# A nanobody against a Planctomycetota antibiotic biosynthesis monooxygenase

The starting design was a 117-residue nanobody (VHH), modelled against a helix and neighbouring strand of an antibiotic biosynthesis monooxygenase from Planctomycetota.

Target sequence: MIHVLAQIIVKPGQKEKVLEEFLKIVDQVRAEPGCLEYGAAVEIPSGIPVQPPVRENVIHVIEKWESLEALQQHLQAAPLQTFLQQAGPSIEQIVASVLQPVGPSVY

Starting binder sequence: QLQLVESGGGLVQAGGSLRLSCTASGSTNSMGWFRQGPGKEREFVAVISGINGRTYYVDSVKGRFTISRDNAKNTLYLQMNSLKSEDTAVYYCAARVGSRDGAYRYWGKGTRVTVSS

The two are predicted to dock like this:
Amino acid sequence: MIHVLAQIIVKPGQKEKVLEEFLKIVDQVRAEPGCLEYGAAVEIPSGIPVQPPVRENVIHVIEKWESLEALQQHLQAAPLQTFLQQAGPSIEQIVASVLQPVGPSVY
Amino acid sequence: QLQLVESGGGLVQAGGSLRLSCTASGSTNSMGWFRQGPGKEREFVAVISGINGRTYYVDSVKGRFTISRDNAKNTLYLQMNSLKSEDTAVYYCAARVGSRDGAYRYWGKGTRVTVSS
Repeated sequence: MIHVLAQIIVKPGQKEKVLEEFLKIVDQVRAEPGCLEYGAAVEIPSGIPVQPPVRENVIHVIEKWESLEALQQHLQAAPLQTFLQQAGPSIEQIVASVLQPVGPSVY
Repeated sequence: QLQLVESGGGLVQAGGSLRLSCTASGSTNSMGWFRQGPGKEREFVAVISGINGRTYYVDSVKGRFTISRDNAKNTLYLQMNSLKSEDTAVYYCAARVGSRDGAYRYWGKGTRVTVSS
């Protein structure tokens, strides 16, 4: 299992446009081979002392894939390519952490 | 555990209509239709999103296909109008059951649609 934490840094005033394009393809990604979780989130104020100030121009994407191979296939798949083509002009930067879970499940 | 059973496929002439049904054995969050044409990979057709309740369609079917659901019957529908030969495929129903299903995990066996010229 691979976790991905991605941040989409949007241009000023463009968050809603980027979210709209994301929502058009999210269910297509959720149907890709090896996709276990795929969804967007935005920052909210919580009062938790270790939380830095909320960034209005960041969309987080939280992902889980069965394998690195499944993730690599996703990076070449049509849903992501469509999103990048449509939303790309509104995006300043995308950064991602590709993560291996450590230790057994605590469920 | 959750079972999805598609029905309503068949042979139809181009320009014709079919209505597909998919009955789920229990409650679902999001449901959608996917299809696999001869020699092609499975592709998205339409979904009713559990996040916002909105419908989304692949561009090639917009204006011709309508997705709907009857929650009381746990049944998803796909009304297919103005059918074209390129719509020939096995149509699969898929579902997510809730927040613990971050992806589509439940799939029917499919129903075949053949559109003849």

All structures and binding outcomes here were computed, and none was measured. Residues are numbered sequentially along each chain, without an antibody numbering scheme.

Along the target helix, binder Y56 lay against L23 and K24, binder V47 against D27, binder F44 against Q28, and binder F34 and W107 against A31. The binder's CDR3 loop spanned helix and strand. Its R96, A103 and Y104 gathered around target R30, while its G102 and R105 hydrogen-bonded to the backbone of target Y38 and L36, respectively. Each variant was made from, and compared with, the best design so far, called the baseline.

## CDR3 at the end of the target helix

Y104A replaced a binder tyrosine that hydrogen-bonded to target D27, rested against D27, R30 and A31, and shared a backbone hydrogen bond with R30. For this variant, the predicted strength of binding shrank sharply, and the binder could not be placed reliably. Alanine keeps the backbone groups but lacks the ring and hydroxyl, which suggested that the side chain mattered.

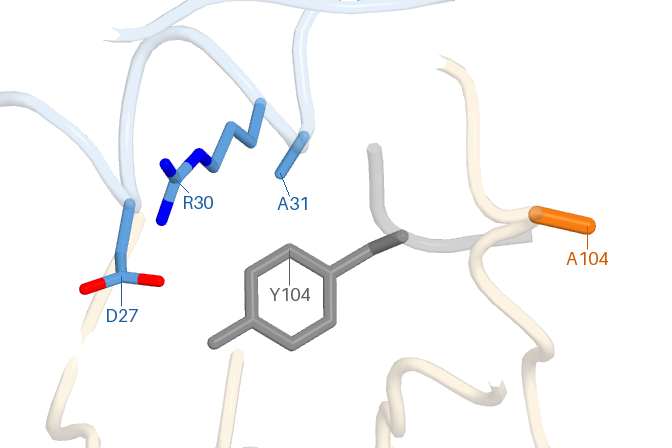
Y104A is laid onto the baseline pose, with the old side chain in gray, the new one in orange, and target D27, R30 and A31 in blue. Dashes in these pictures mark polar contacts in a single prediction; the text counts only contacts that most of the models share.

Y104V put a branched hydrophobic residue in place of the same tyrosine, beside target D27, R30 and A31. I'd call it a heavy loser for predicted binding. No dependable docking emerged, probably because valine can neither cover the ring's surface nor offer a side-chain hydrogen bond to D27.

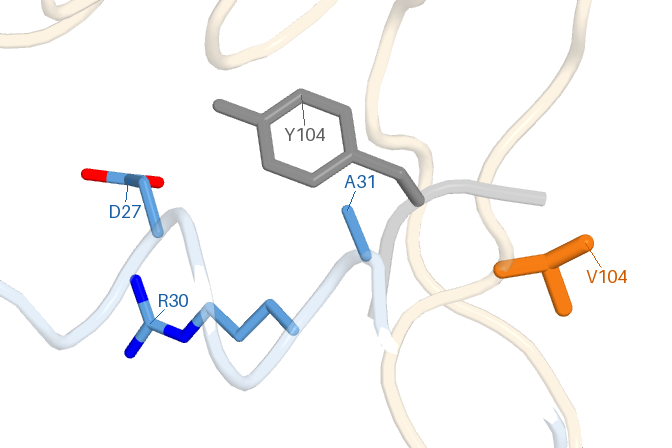
Y104V is overlaid on the baseline pose beside target D27, R30 and A31.

R105Y exchanged the binder arginine that hydrogen-bonded to the backbone of target L36. With this substitution, binding was expected to fall far below the baseline. The binder's position became uncertain, perhaps because a rigid ring fitted poorly where a flexible, charged chain had been.

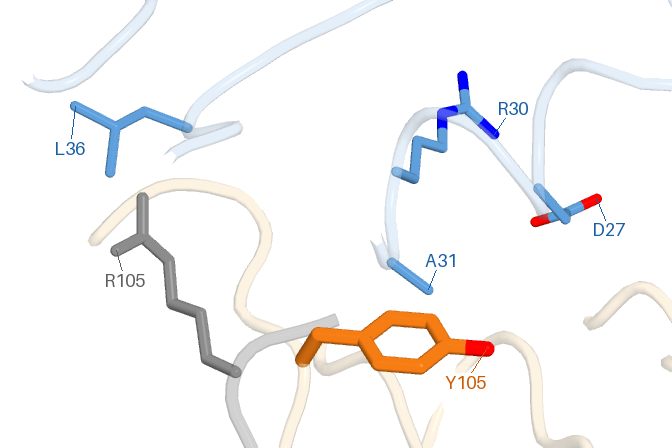
R105Y is shown on the baseline pose with target D27, R30, A31 and L36.

R105F replaced that arginine next to target L36 with a ring carrying no hydroxyl. Modelled binding weakened greatly, and no convincing complex formed. The shared result for tyrosine and phenylalanine pointed to aromatic bulk or the loss of arginine, without separating the two.

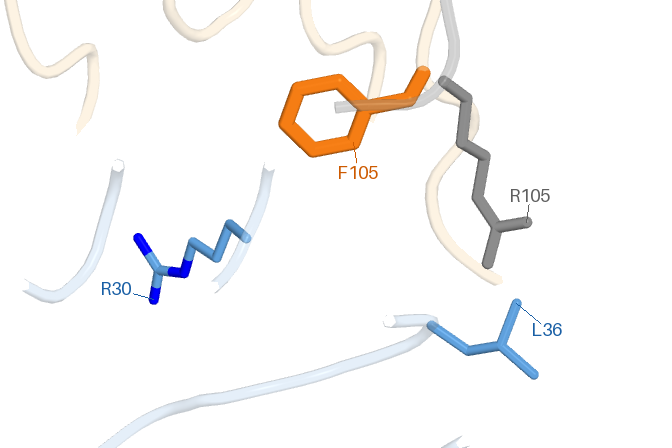
R105F is laid onto the baseline pose near target R30 and L36.

A103G/Y104S removed the binder alanine's methyl group beside target R30, C35 and L36, and shortened the tyrosine beside target D27, R30 and A31. I'd rate the pair a major setback for predicted binding. Its contacts could not be assigned with confidence. Lost packing and a looser backbone were both plausible causes, but neither substitution was tried alone.

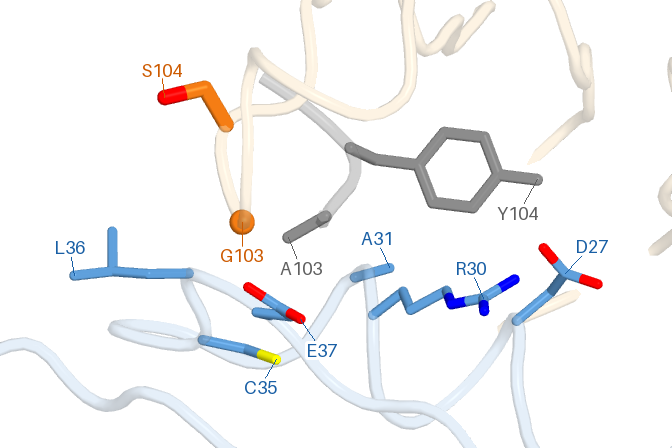
A103G/Y104S is overlaid on the baseline pose with target D27, R30, A31, C35, L36 and E37.

## The CDR2 region

N52D introduced a negative charge at a binder position that had no persistent contact with the target. With this change, binding was expected to increase, and N52D became the baseline.

D52 also made no lasting contact, but the interface shifted elsewhere. Binder R96 gained a salt bridge to target D27, and binder D101 gained a salt bridge to target R30 and a backbone hydrogen bond with target Y38. Binder R105 lost its bond to target L36, so that bond alone seemed unlikely to explain the earlier results at 105. The effect of D52 was presumably indirect.

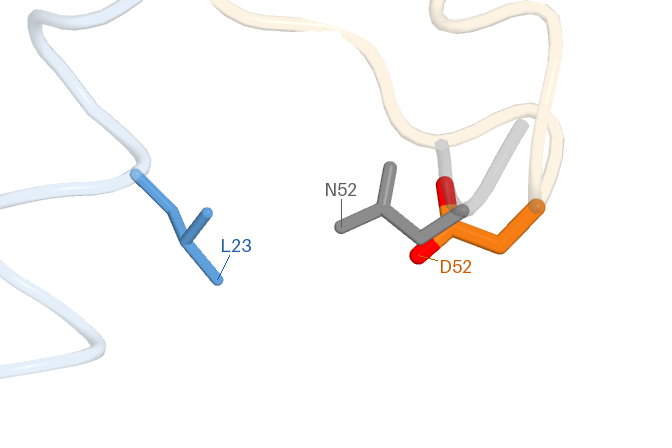
N52D is shown with target L23.

S49N enlarged a binder serine that likewise lacked a steady partner on the target. For this variant, the computed strength of binding grew, and S49N was carried forward with N52D.

N49 found no regular partner either. Binder R42 and F44 gained backbone-mediated hydrogen bonds to target Q28, and the packing of F44 moved from target Q28 to D27. Binder R96 lost its salt bridge to target D27, and binder Y104 no longer rested on target A31. The binder may have settled differently along the helix, though the contacts did not reveal why.

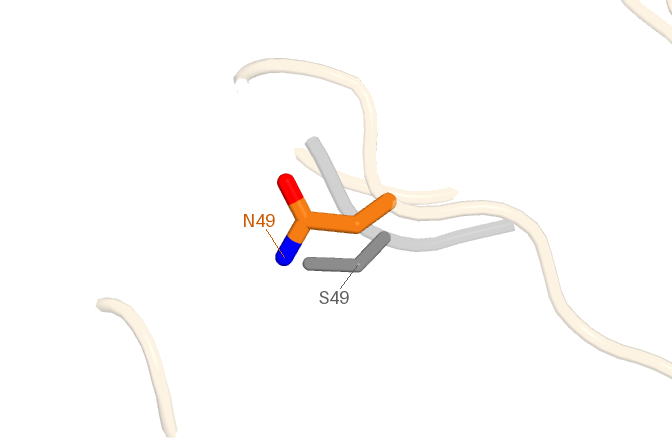
S49N is shown with the old binder laid onto the new pose and no target residue near enough to draw.

## Around target D27, R30 and Y38

V47N substituted a polar amide for the binder valine that lay against target D27. I'd call it a loser for predicted binding, by a wide margin. No trustworthy arrangement of the complex emerged. In this background, asparagine may not have repaid the cost of shedding water and giving up valine's packing.

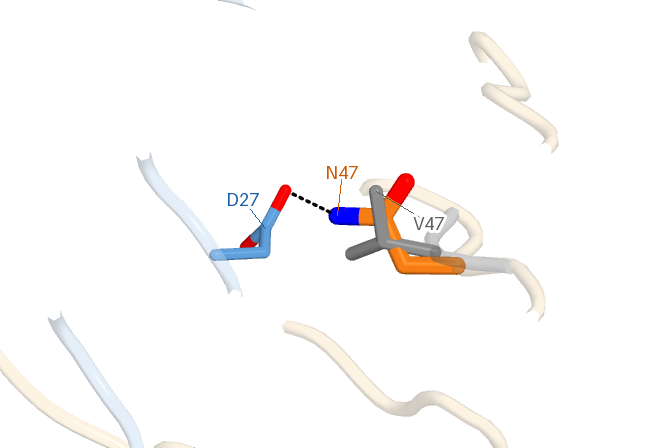
V47N is shown beside target D27.

D101S/Y104E changed two binder residues. D101 had formed a salt bridge with target R30, bonded to the Y38 backbone and lain against Y38 and G39, while Y104 had bonded to and covered target D27 and R30. With both replaced, binding was expected to drop far below the baseline, and the docking was unreliable. Glutamate near target D27 could have been repelled, and serine could not keep the salt bridge, but their shares of the loss were unknown.

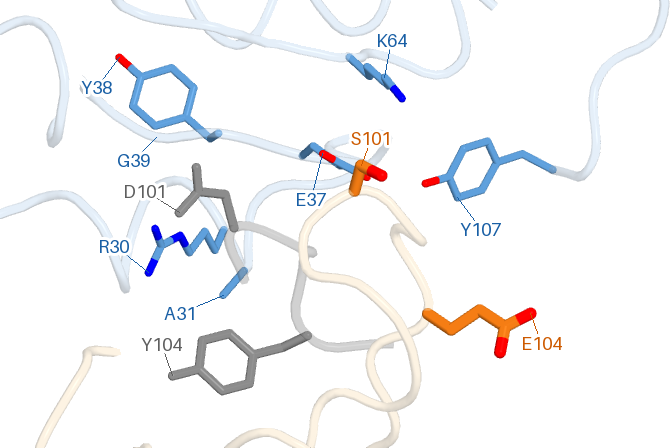
D101S/Y104E is laid onto the baseline pose among target residues including R30, A31, E37, Y38 and G39.

R96K kept the positive charge of a binder arginine that pressed against target R30 despite their like charges. For this variant, predicted binding shrank steeply, leaving no well-defined complex. Arginines can stack through their flat guanidinium groups, so lysine may have kept the repulsion while losing the packing that offset it.

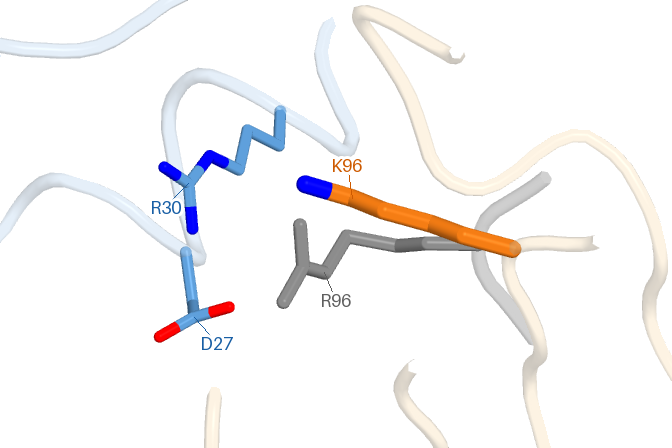
R96K is overlaid on the baseline pose with target D27 and R30.

Y104R/R105F replaced the binder tyrosine on target D27 and R30, along with an arginine that by then only grazed target L36. I'd count the pair a large loss for modelled binding. The binder had no reliable placement. An arginine at 104 might have been repelled by target R30, although R105F alone had already fared badly in the starting design.

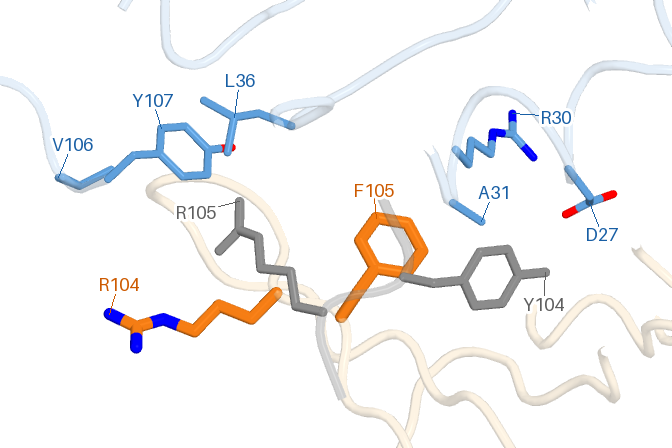
Y104R/R105F is shown on the baseline pose with target D27, R30, A31, L36, V106 and Y107.

V47N/D101F changed the binder valine against target D27 and the binder aspartate that paired with target R30 and lay along Y38 and G39. With the two together, binding was expected to rise above the baseline, and both were carried forward with S49N/N52D.

Binder N47 hydrogen-bonded to target D27. Binder F101 gave up the salt bridge, kept the backbone bond to target Y38 and the packing against Y38 and G39, and also reached target I62. The ring probably suited this hydrophobic part of the sheet. Since V47N alone had done so poorly, D101F made the difference when N47 was present. D101F was never tried with V47, so whether N47 helped or was merely tolerated remained open.

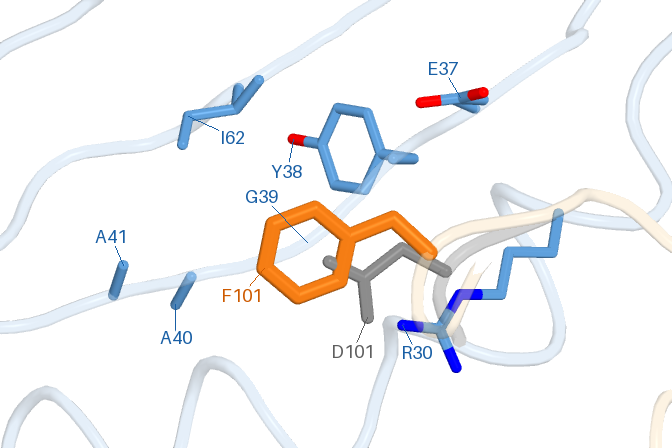
D101F is shown with target R30, E37, Y38, G39, A40, A41 and I62.

## CDR3 between target R30 and L36

A103V enlarged the binder alanine that nestled against target R30, C35 and L36 and shared a backbone hydrogen bond with L36. For this variant, the predicted strength of binding fell greatly, and its contacts could not be resolved. Valine's branches likely crowded a tight site and held the backbones apart.

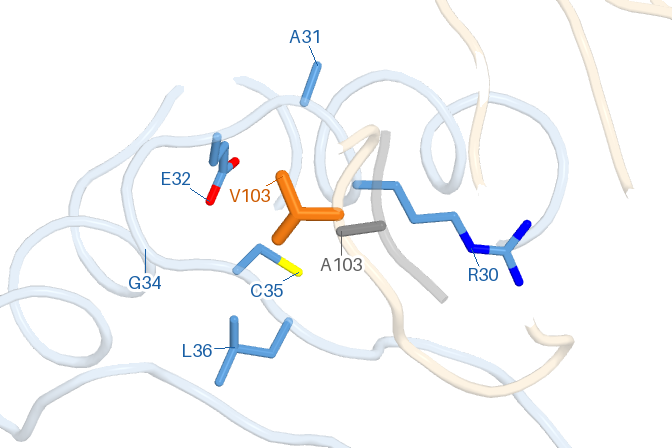
A103V is laid onto the baseline pose with target R30, A31, E32, G34, C35 and L36.

A103F/Y104N put a ring at that binder position beside target R30, C35 and L36, and an amide in place of the tyrosine on target D27 and R30. I'd judge it a severe loser for predicted binding. No credible docking remained. Crowding at 103 and lost coverage at 104 could each have contributed.

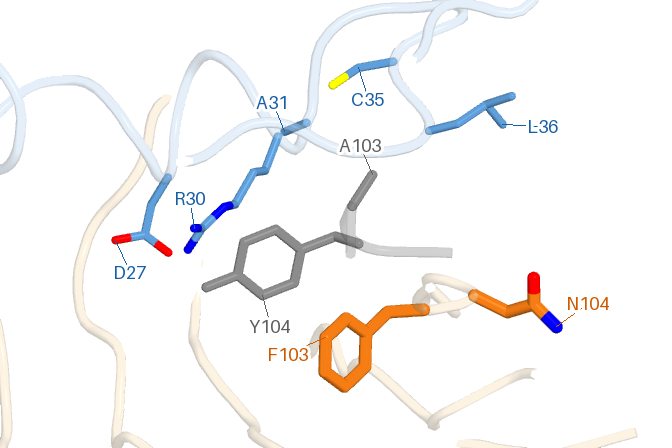
A103F/Y104N is overlaid on the baseline pose with target D27, R30, A31, C35 and L36.

G102V added a side chain to a binder glycine that, in this baseline, only brushed target R30, L36 and E37. Binding was expected to stay about level, and the baseline kept its glycine. V102 touched the same residues just as lightly, suggesting that there was room for valine but little for it to gain.

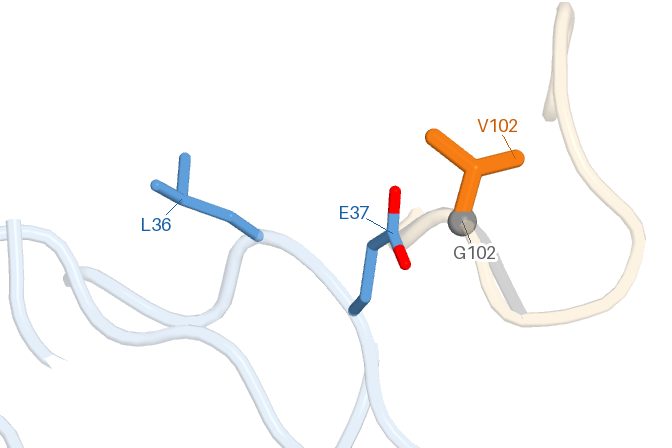
G102V is shown near target L36 and E37.

Y104H offered a smaller, polar ring in place of the binder tyrosine that bonded to and lay against target D27 and R30. Computed binding shrank drastically, and the binder's placement was uncertain. Aromatic character alone was apparently insufficient, perhaps because histidine lacks tyrosine's reach.

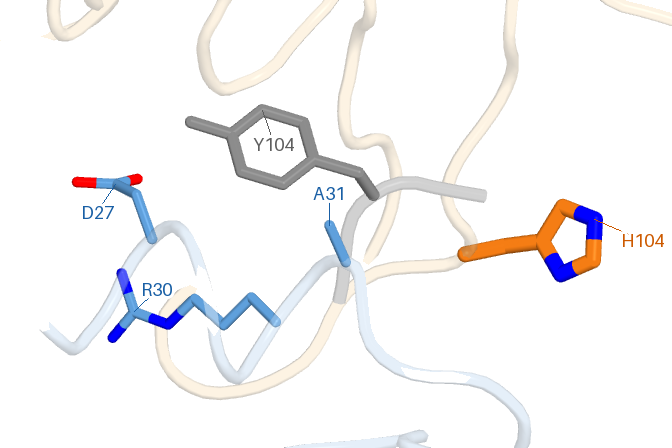
Y104H is laid onto the baseline pose beside target D27, R30 and A31.

Y104N replaced the same tyrosine at target D27 and R30, this time leaving binder A103 in place. I'd call it a substantial loser for predicted binding, with no dependable complex to inspect. The substitution was damaging even without A103F, consistent with a need for ring packing and a far-reaching hydrogen-bond donor together.

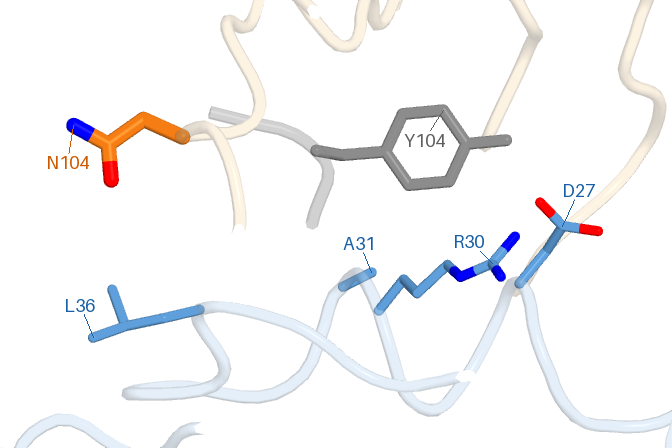
Y104N is overlaid on the baseline pose with target D27, R30, A31 and L36.

## The whole interface

The best design was V47N/S49N/N52D/D101F. It had a confidently modelled interface and was predicted to bind far better than the start.

Final binder sequence: QLQLVESGGGLVQAGGSLRLSCTASGSTNSMGWFRQGPGKEREFVANINGIDGRTYYVDSVKGRFTISRDNAKNTLYLQMNSLKSEDTAVYYCAARVGSRFGAYRYWGKGTRVTVSS

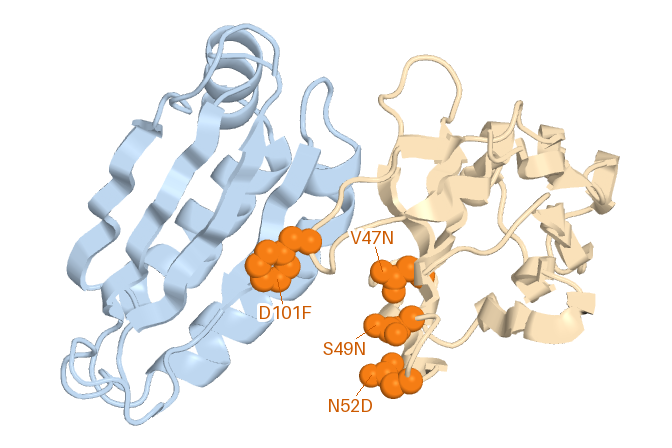
The final complex is shown with the target in pale blue, the binder in pale orange, and the side chains of V47N/S49N/N52D/D101F as orange spheres.

The predictions favored a binder that covered the target helix around D27, R30 and A31 while making backbone hydrogen bonds to target L36 and Y38. In the binder, they favored tyrosine at 104 to cover R30 and bond to D27, a small alanine at 103, and arginine over lysine at 96. Phenylalanine at 101, reaching target I62, was favored together with asparagine at 47. Binder N49 and D52 improved the predictions without steady contacts of their own. Binder F34, R42, F44, Y56 and W107 lined the helix and binder S99 bonded to target E37, but none of these was varied.

The predictions argued against every tested replacement of binder Y104, added bulk at 103, aromatic residues at 105, and N47 without F101. Binder position 102 accepted either glycine or valine.